Designing a minibinder against a Bacillota ferric uptake regulator

Target, a ferric uptake regulator of the Fur family: MAAKQEEWKDEYQKICELLRHHSYKLTPQRQTILKAFLENEDQHLSAEDTFMMVKHNYPDIGLATVYRTLDLLAELGILQKNDFGDGRSRYEFNRKDEHHHHHLICIKCGNVSEFDGDLLESLEAEIEKRNGYQVVDHDLKFYGYCNKCKSTLD

Starting binder, 67 residues: RRSLLEFVEEFLRRVGVTAEELREFRRRYLRADDDEEFRRIVREFIGGNRREFVEEFERELDEFLRQ

Computed backbone of the complex, before any changes:
Amino acid sequence: MAAKQEEWKDEYQKICELLRHHSYKLTPQRQTILKAFLENEDQHLSAEDTFMMVKHNYPDIGLATVYRTLDLLAELGILQKNDFGDGRSRYEFNRKDEHHHHHLICIKCGNVSEFDGDLLESLEAEIEKRNGYQVVDHDLKFYGYCNKCKSTLD
Amino acid sequence: RRSLLEFVEEFLRRVGVTAEELREFRRRYLRADDDEEFRRIVREFIGGNRREFVEEFERELDEFLRQ
């Protein structure tokens, strides 16, 4: 808990510095939105999800402000915008550890989870071998039913 | 599927804003500090004397935000 919160604060300061370098203001609303993402690092939040989350602590926030802040953070490369086919963009941190995050999407409830794939290294090697490519990036999405939804299929 | 920026740019295109003008709109959009400034910028690009387009934008914006 304490170590995780300290890492959170270090990342927050790095992002604040990036905003300052680009001459963007870090308004109270932007701070609240950024903190919501830092506290929920593993989630893929839509603008609406973010709005509902931060409205508890900042009741006067408008949904348009949330959208504009997310657009800004995505423009700066702090967030990555993903389209998972449900008609709403989802946002997550753009990670620097060079481990690619792959996605499992529930086609019933819209739940998005991540998986790391040791198997993808073997698949990449085979793709390179068969096609003569040097693979430098990939983006893999699987669509199906989460544990909760699969128990309700008939 | 659309961000707010994408939605607004699509609207501005429909009312005749050029690609060159949209590049300037995008720059100002990203630097707007609050919703009042955002709405003012959009009205400027629509053309403030074209009230029916401004009213249409506000209706479509409300619909977009309710999703």
């Amino acid at each position: 808990m304490a170590a995780k919160q300290e890492e959170w604060k270090d990342e927050y300061q790095k992002i604040c510095e990036l905003l300052r370098h680009h001459s963007y203001k870090l308004t109270p609303q932007r701070q609240t939105i950024l903190k919501a993402f830092l506290e929920n690092e593993d989630q893929h939040l839509s603008a609406e999800d973010t709005f509902m989350m931060v409205k508890h602590n900042y009741p006067d926030i408008g949904l348009a402000t949330v959208y504009r802040t997310l657009d800004l953070l995505a423009e700066l490369g702090i967030l990555q915008k993903n389209d998972f086919g449900d008609g709403r963009s989802r946002y997550e941190f753009n990670r620097k550890d060079e481990h690619h995050h792959h996605h499992l999407i529930c086609i019933k409830c819209g739940n998005v989870s991540e998986f790391d794939g040791d198997l993808l290294e073997s698949l990449e090697a085979e793709i390179e071998k068969r096609n003569g490519y040097q693979v430098v990036d990939h983006d893999l999405k699987f669509y199906g039913y989460c544990n909760k939804c699969k128990s309700t299929l008939d | 599927r659309r961000s707010l920026l994408e939605f607004v740019e699509e609207f501005l295109r429909r009312v005749g804003v050029t690609a060159e003008e949209l590049r300037e709109f995008r720059r100002r959009y990203l630097r707007a500090d609050d919703d009042e400034e955002f709405r003012r910028i959009v009205r400027e690009f629509i053309g403030g004397n074209r009230r029916e387009f401004v009213e249409e934008f506000e209706r479509e914006l409300d619909e977009f935000l309710r999703q």

The site centers on a helical stretch of the target that presents Leu63, Ala64, Tyr67 and Leu72 among the charged Arg68, Asp71 and Glu75. Target residues Tyr24, Lys25 and Arg30 form one border, and Lys81, Asp83 and Ser89 another. The binder meets this surface with four helices and their adjoining loops.

All structures and binding effects here are computed rather than measured. Each trial makes one or two swaps in the parent, the best binder so far.

Trial 1. What happens when binder Tyr29 goes to Glu and Ala32 to Trp?

Result: The variant is predicted to bind more weakly, and the parent stays. Tyr29, in helix 2, lies against target Arg68 and hydrogen bonds to Asp71, while the backbone of loop residue Ala32 bonds to target Arg30 and Arg68. The variant cannot be placed reliably. Glutamate may repel Asp71, or tryptophan may crowd the loop.

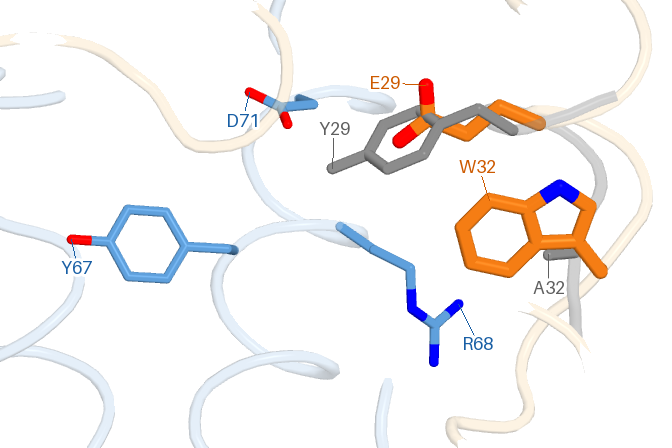
Tyr29 to Glu and Ala32 to Trp, overlaid on the parent's pose near target Tyr67, Arg68 and Asp71, with old side chains gray, new ones orange and target residues blue. In every panel, a dashed line is a polar contact in that particular model; the text goes by what most predictions agree on, which may be fewer bonds.

Trial 2. How does the binder fare with Arg26 to Ser and Asp34 to Trp?

Result: Predicted affinity is lower, so neither swap is kept. Arg26 in helix 2 forms a salt bridge with target Glu75, whereas loop residue Asp34 only grazes target Arg68. The new pose is uncertain, but serine cannot supply that charge pairing, and tryptophan may be hard to accommodate.

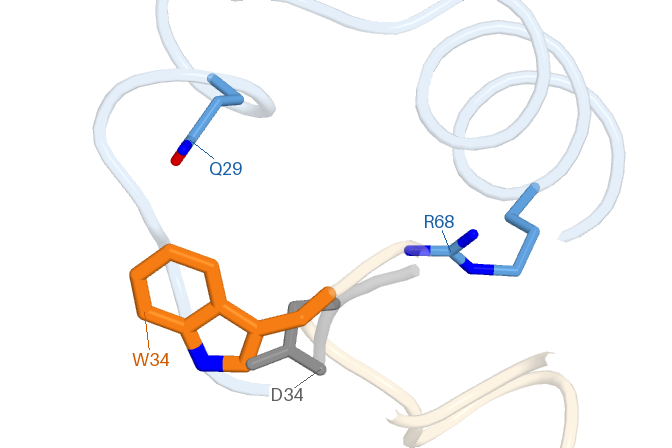
Asp34 to Trp, with target Gln29 and Arg68.

Trial 3. What follows from Tyr29 to Glu with Asp33 to Ser?

Result: The modelled interaction gets weaker, and the parent stands. Loop residue Asp33 pairs with target Lys25, so the swaps remove both a complementary charge and the ring lying on target Arg68. With no dependable pose, either loss could be responsible.

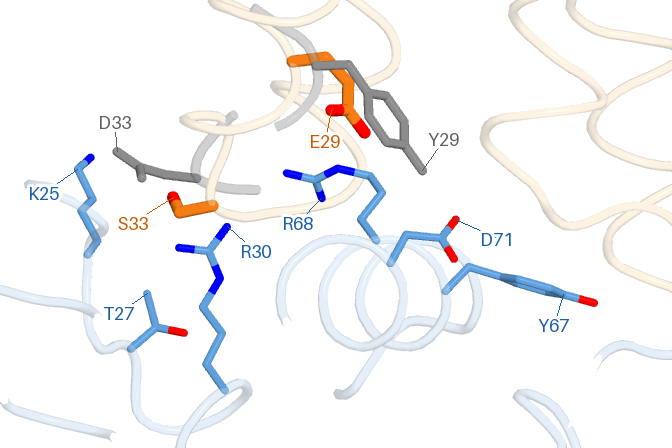
Asp33 to Ser and Tyr29 to Glu, with target Lys25, Arg68 and Asp71 among the neighbors.

Trial 4. What about Ala32 to Asp and Gln67 to Asp?

Result: This variant is predicted to bind more weakly and is dropped. The binder's terminal Gln67 only brushes target Glu48, while its Ala32 bonds to target arginines through the backbone. An acid near arginines looks attractive, but might disturb that close approach. No trustworthy pose emerges to settle the matter.

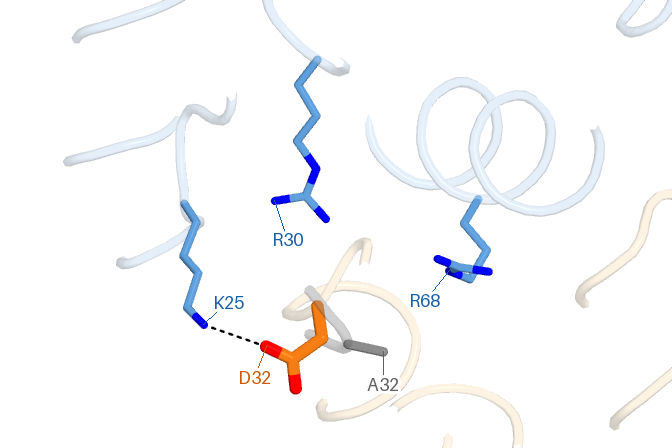
Ala32 to Asp, with target Lys25, Arg30 and Arg68.

Trial 5. How do Arg2 to Glu and Leu65 to Phe affect binding?

Result: Predicted affinity is higher, and this becomes the parent. Phe65 in helix 4 covers target Leu63, Ala64 and Tyr67 as leucine did, perhaps filling this nonpolar patch more fully. Glu2 sits loosely near target Lys81, where a negative charge may also help. Elsewhere, binder Leu30 shifts from target Glu75 toward Tyr24 and Leu72, and takes over Ala32's backbone bond to target Arg30.

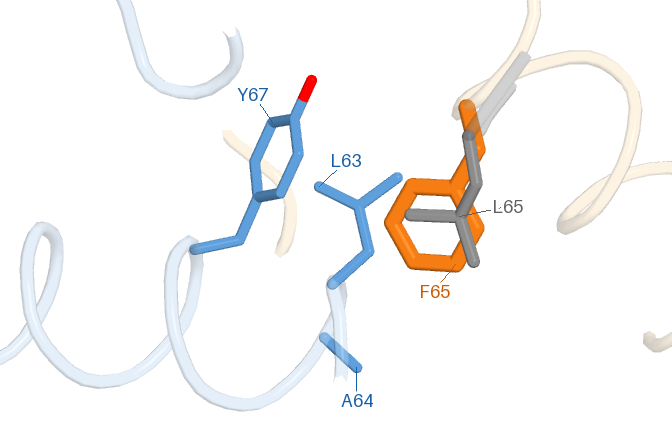
Leu65 to Phe, with target Leu63, Ala64 and Tyr67.

Trial 6. What comes of Leu5 to Tyr and Tyr29 to Gln?

Result: The modelled interaction gets much weaker, and both swaps are discarded. Leu5 in helix 1 bonds to target Asp71 through its backbone, so a larger side chain offers no obvious gain. Glutamine can hydrogen bond but lacks Tyr29's flat face for target Arg68. These explanations are tentative, since the variant has no reliable placement.

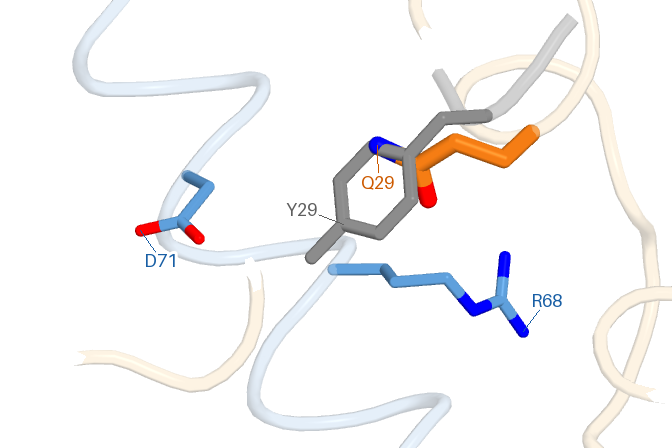
Tyr29 to Gln, with target Arg68 and Asp71.

Trial 7. What is the effect of Arg1 to Asp with Leu5 to His?

Result: Predicted affinity is lower, leaving the parent in place. Arg1's backbone bonds to target Lys81 and Ser89, and Leu5's to target Asp71. Both replacements make only glancing contact, which suggests that side chains can matter by positioning the backbone.

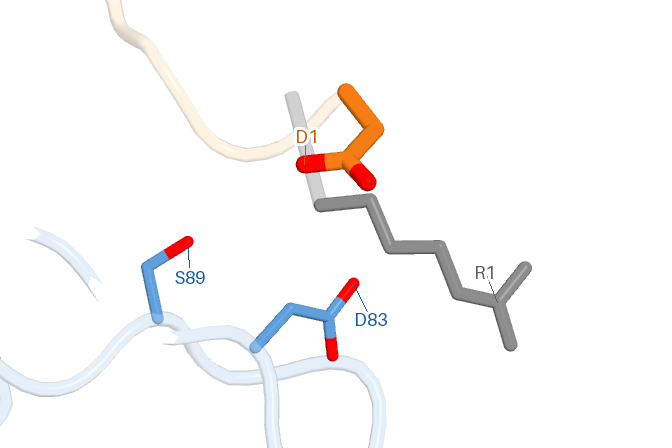
Arg1 to Asp near target Asp83 and Ser89, with the parent overlaid on the new pose.

Trial 8. And Arg1 to Tyr with Arg26 to Gln?

Result: The binder is predicted to bind much more weakly, and the parent is retained. Tyr1 loses the backbone bonds to target Lys81 and Ser89 and merely skims Gly87. Binder position 26 has little contact with target Glu75 before or after. Losing the terminal bonds, and positive charge near that acid, may both contribute.

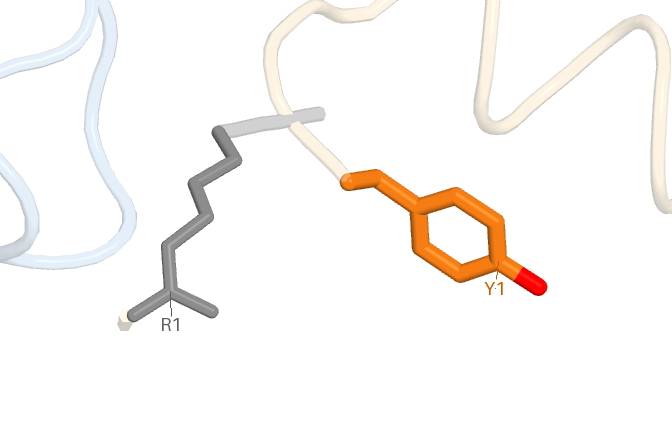
Arg1 to Tyr, with the parent overlaid on the new pose and no target residue near enough to draw.

Trial 9. What does Glu2 to Met do alone?

Result: The modelled interaction gets weaker, so Glu2 stays. Glutamate lightly touches target Lys81 and Ser89, while methionine finds no lasting partner, and binder Leu30 loses its packing on target Tyr24. Even a loose attraction to the lysine may be useful.

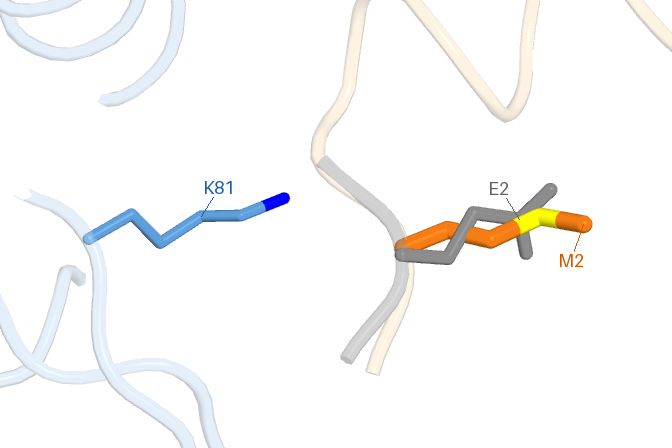
Glu2 to Met, with target Lys81.

Trial 10. How does Arg26 to Lys compare with the parent?

Result: It is predicted to bind more tightly and is carried forward. In the parent, Arg26 hardly engages target Glu75, but Lys26 forms a salt bridge with it. The charge is unchanged, so lysine's length and flexibility probably place it better.

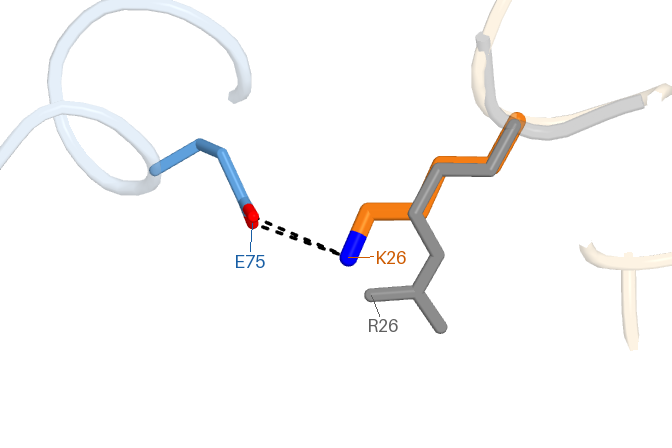
Arg26 to Lys, with target Glu75.

Trial 11. What happens with Lys26 to Arg and Tyr29 to Asp?

Result: Predicted affinity is much lower, and the variant is set aside. Restoring arginine undoes the swap that secured the bridge to target Glu75, yet the earlier Arg26 parent had a credible pose and this variant has none. That implicates Asp29, which removes the ring from target Arg68 and probably brings like charge toward Asp71.

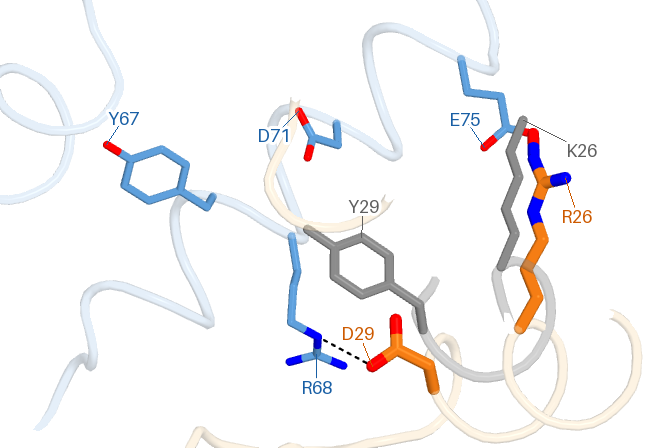
Tyr29 to Asp and Lys26 to Arg, with target Tyr67, Arg68, Asp71 and Glu75.

Trial 12. What follows from Arg1 to Gly and Leu30 to Phe?

Result: The modelled interaction gets much stronger, giving a new parent. Leu30 in helix 2 rests on target Asp71 and Leu72. Phenylalanine extends that contact to target Tyr24 and Glu75 and keeps the backbone bond to Arg30. Gly1 gives up arginine's links to target Glu48 and Tyr67, but its backbone now bonds to Lys81 and Asp83 as well as Ser89. A broader ring and a more flexible terminus may both help, despite the loss of binder Glu6's salt bridge to target Lys81.

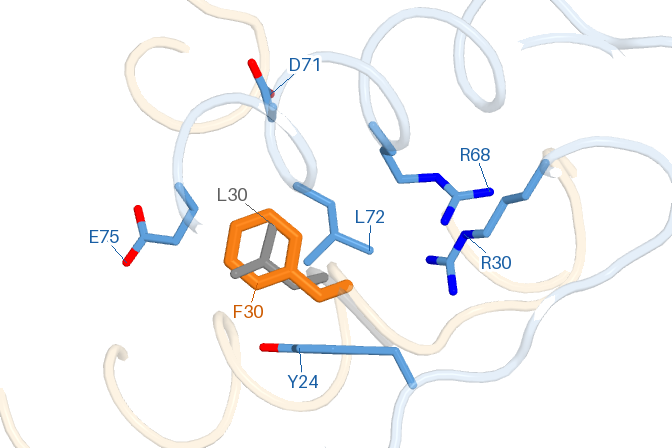
Leu30 to Phe, with target Tyr24, Arg30, Arg68, Asp71, Leu72 and Glu75.

Trial 13. What does Phe64 to Gly do?

Result: The variant is predicted to bind much more weakly, so Phe64 remains. Its ring, in helix 4, lies against target Tyr67, and glycine makes no stable contact. Some backbone bonds elsewhere also disappear, so glycine may loosen the helix and the binder's seating besides removing aromatic packing.

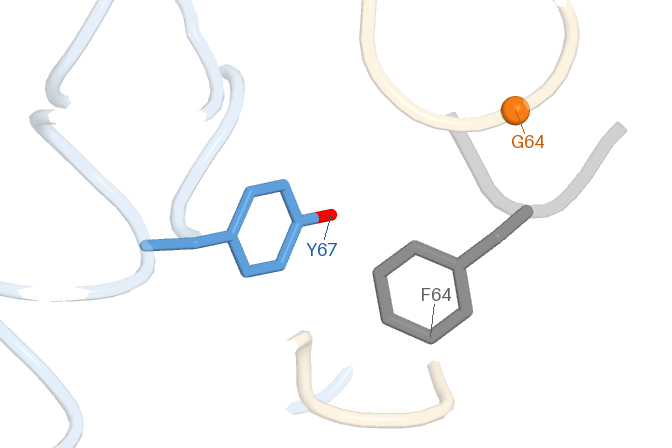
Phe64 to Gly, with target Tyr67.

Trial 14. How do Glu2 to Pro and Phe30 to Leu fare?

Result: Predicted affinity is lower, and the parent holds. Pro2 grazes target Lys81 much as glutamate does, while Leu30 no longer reaches target Tyr24 or Glu75. The smaller footprint at position 30 is the likelier cause, although the swaps are not separated.

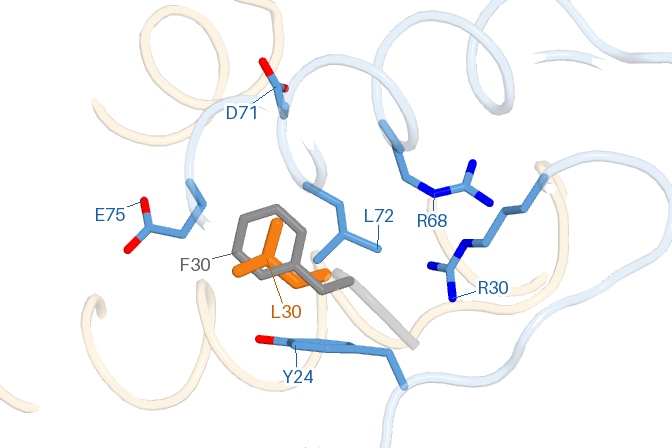
Phe30 to Leu, with target Tyr24, Leu72 and Glu75 among the neighbors.

Trial 15. What comes of Leu4 to Phe with Asp33 to Thr?

Result: Predicted affinity is about the same, and the parent is kept. Phe4 in helix 1 retains leucine's contact with target Ala64 and Tyr67 and adds Arg68, while Thr33 loses the salt bridge to target Lys25. A gain and a loss may cancel, or both may be small.

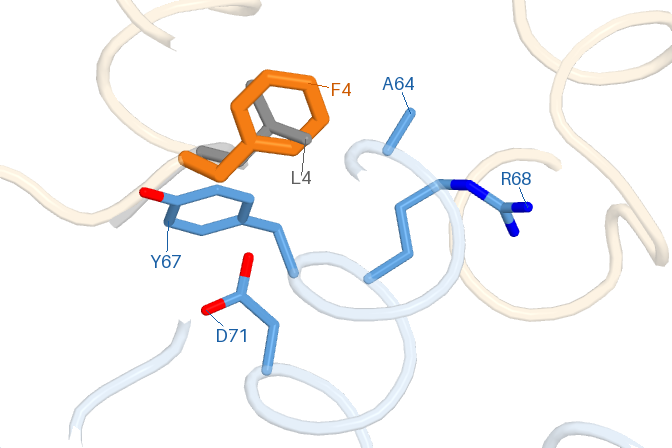
Leu4 to Phe, with target Ala64, Tyr67, Arg68 and Asp71.

Trial 16. What about Glu2 to Pro with Phe64 to Tyr?

Result: The modelled interaction is essentially unchanged, and neither swap is adopted. Tyr64 rests on target Tyr67 as phenylalanine does, so either ring seems to serve. Pro2 again just brushes target Lys81, and its apparent tolerance here points further toward Phe30 to Leu as the cost in trial 14.

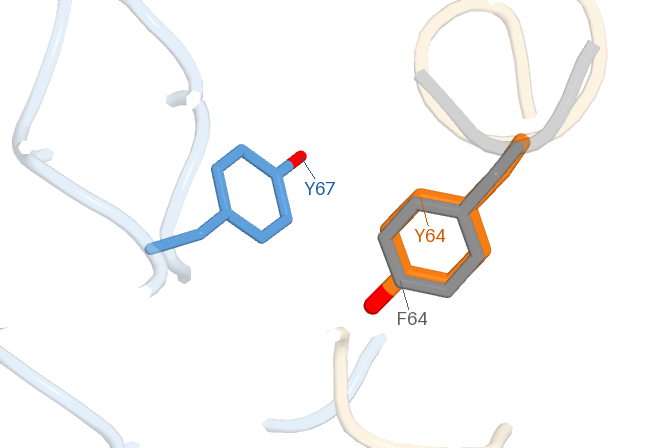
Phe64 to Tyr, with target Tyr67.

Trial 17. What is the effect of Leu4 to Met and Tyr29 to Phe?

Result: The variant is predicted to bind about as tightly as the parent, which stays. Met4 keeps the packing on target Ala64 and Tyr67 and adds a backbone bond to Asp71. Phe29 loses tyrosine's contacts with target Asp71 but still lies on Arg68. The ring seems more important than the hydroxyl, unless methionine is compensating.

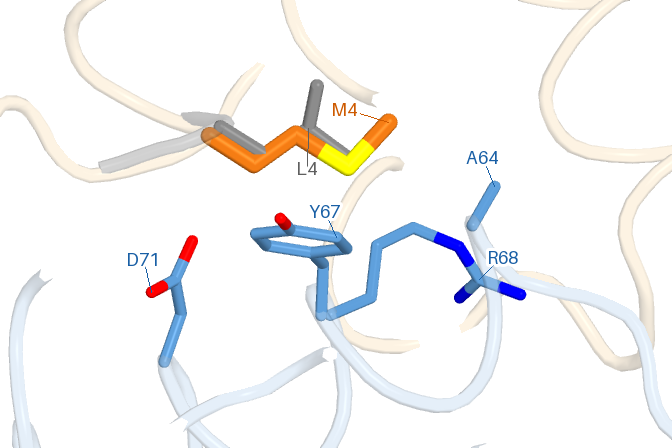
Leu4 to Met, with target Ala64, Tyr67, Arg68 and Asp71.

Trial 18. How does the binder respond to Lys26 to Asn and Tyr29 to Trp?

Result: Predicted affinity is much lower, and the swaps are dropped. Short, neutral Asn26 loses the bridge to target Glu75. Trp29 holds target Arg68 but not Asp71, and binder Gly1 and Leu5 lose backbone bonds to the target. The missing charge may combine with displacement by the bulkier ring.

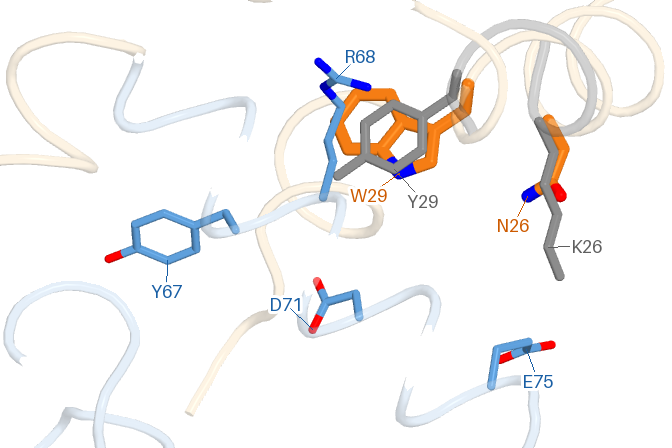
Tyr29 to Trp and Lys26 to Asn, with target Tyr67, Arg68, Asp71 and Glu75.

Trial 19. What happens with Ala32 to Gln and Phe38 to Met?

Result: The modelled interaction gets much weaker, and the parent stands. Ala32's backbone bonds to target Arg68, and Phe38 in helix 3 covers target Ala64 and Arg68. The variant's placement is unreliable, but a crowded loop or the loss of the ring could each unsettle the fit around that arginine.

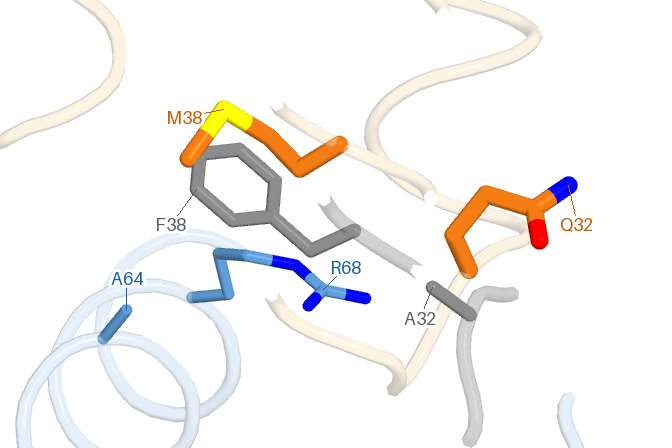
Ala32 to Gln and Phe38 to Met, with target Ala64 and Arg68.

The best design overall comes from trial 12 and carries Arg1 to Gly, Arg2 to Glu, Arg26 to Lys, Leu30 to Phe and Leu65 to Phe. It is predicted to bind much more tightly than the start, with a confidently modelled interface.

Final sequence: GESLLEFVEEFLRRVGVTAEELREFKRRYFRADDDEEFRRIVREFIGGNRREFVEEFERELDEFFRQ

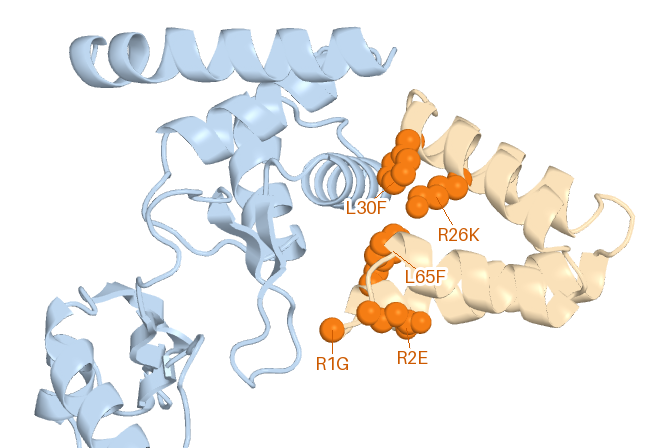
The whole final complex, with the target pale blue, the binder pale orange and side chains that differ from the start as orange spheres.

Against this target, the predictions favor aromatic and nonpolar side chains along the central helical stretch. Binder position 29 suits Tyr or Phe against target Arg68, with binder Phe38 alongside, and position 30 suits Phe reaching target Tyr24 and Leu72. The target patch around Ala64 and Tyr67 takes Phe or Tyr at binder position 64, Phe at 65, and Leu, Met or Phe at 4.

Around that core, the favored design has Lys26 paired with target Glu75, Gly1 offering its backbone, Glu2 near target Lys81, and a small Ala32. Its Asp33 pairs with target Lys25, and its Asp35, never varied, hydrogen bonds around target Thr65. The predictions argue against glycine at 64 and methionine at 2. Less certainly, because these swaps come in pairs, they also disfavor acidic or amide side chains at 29, neutral ones at 26, Asp or Tyr at 1, and enlarging position 32.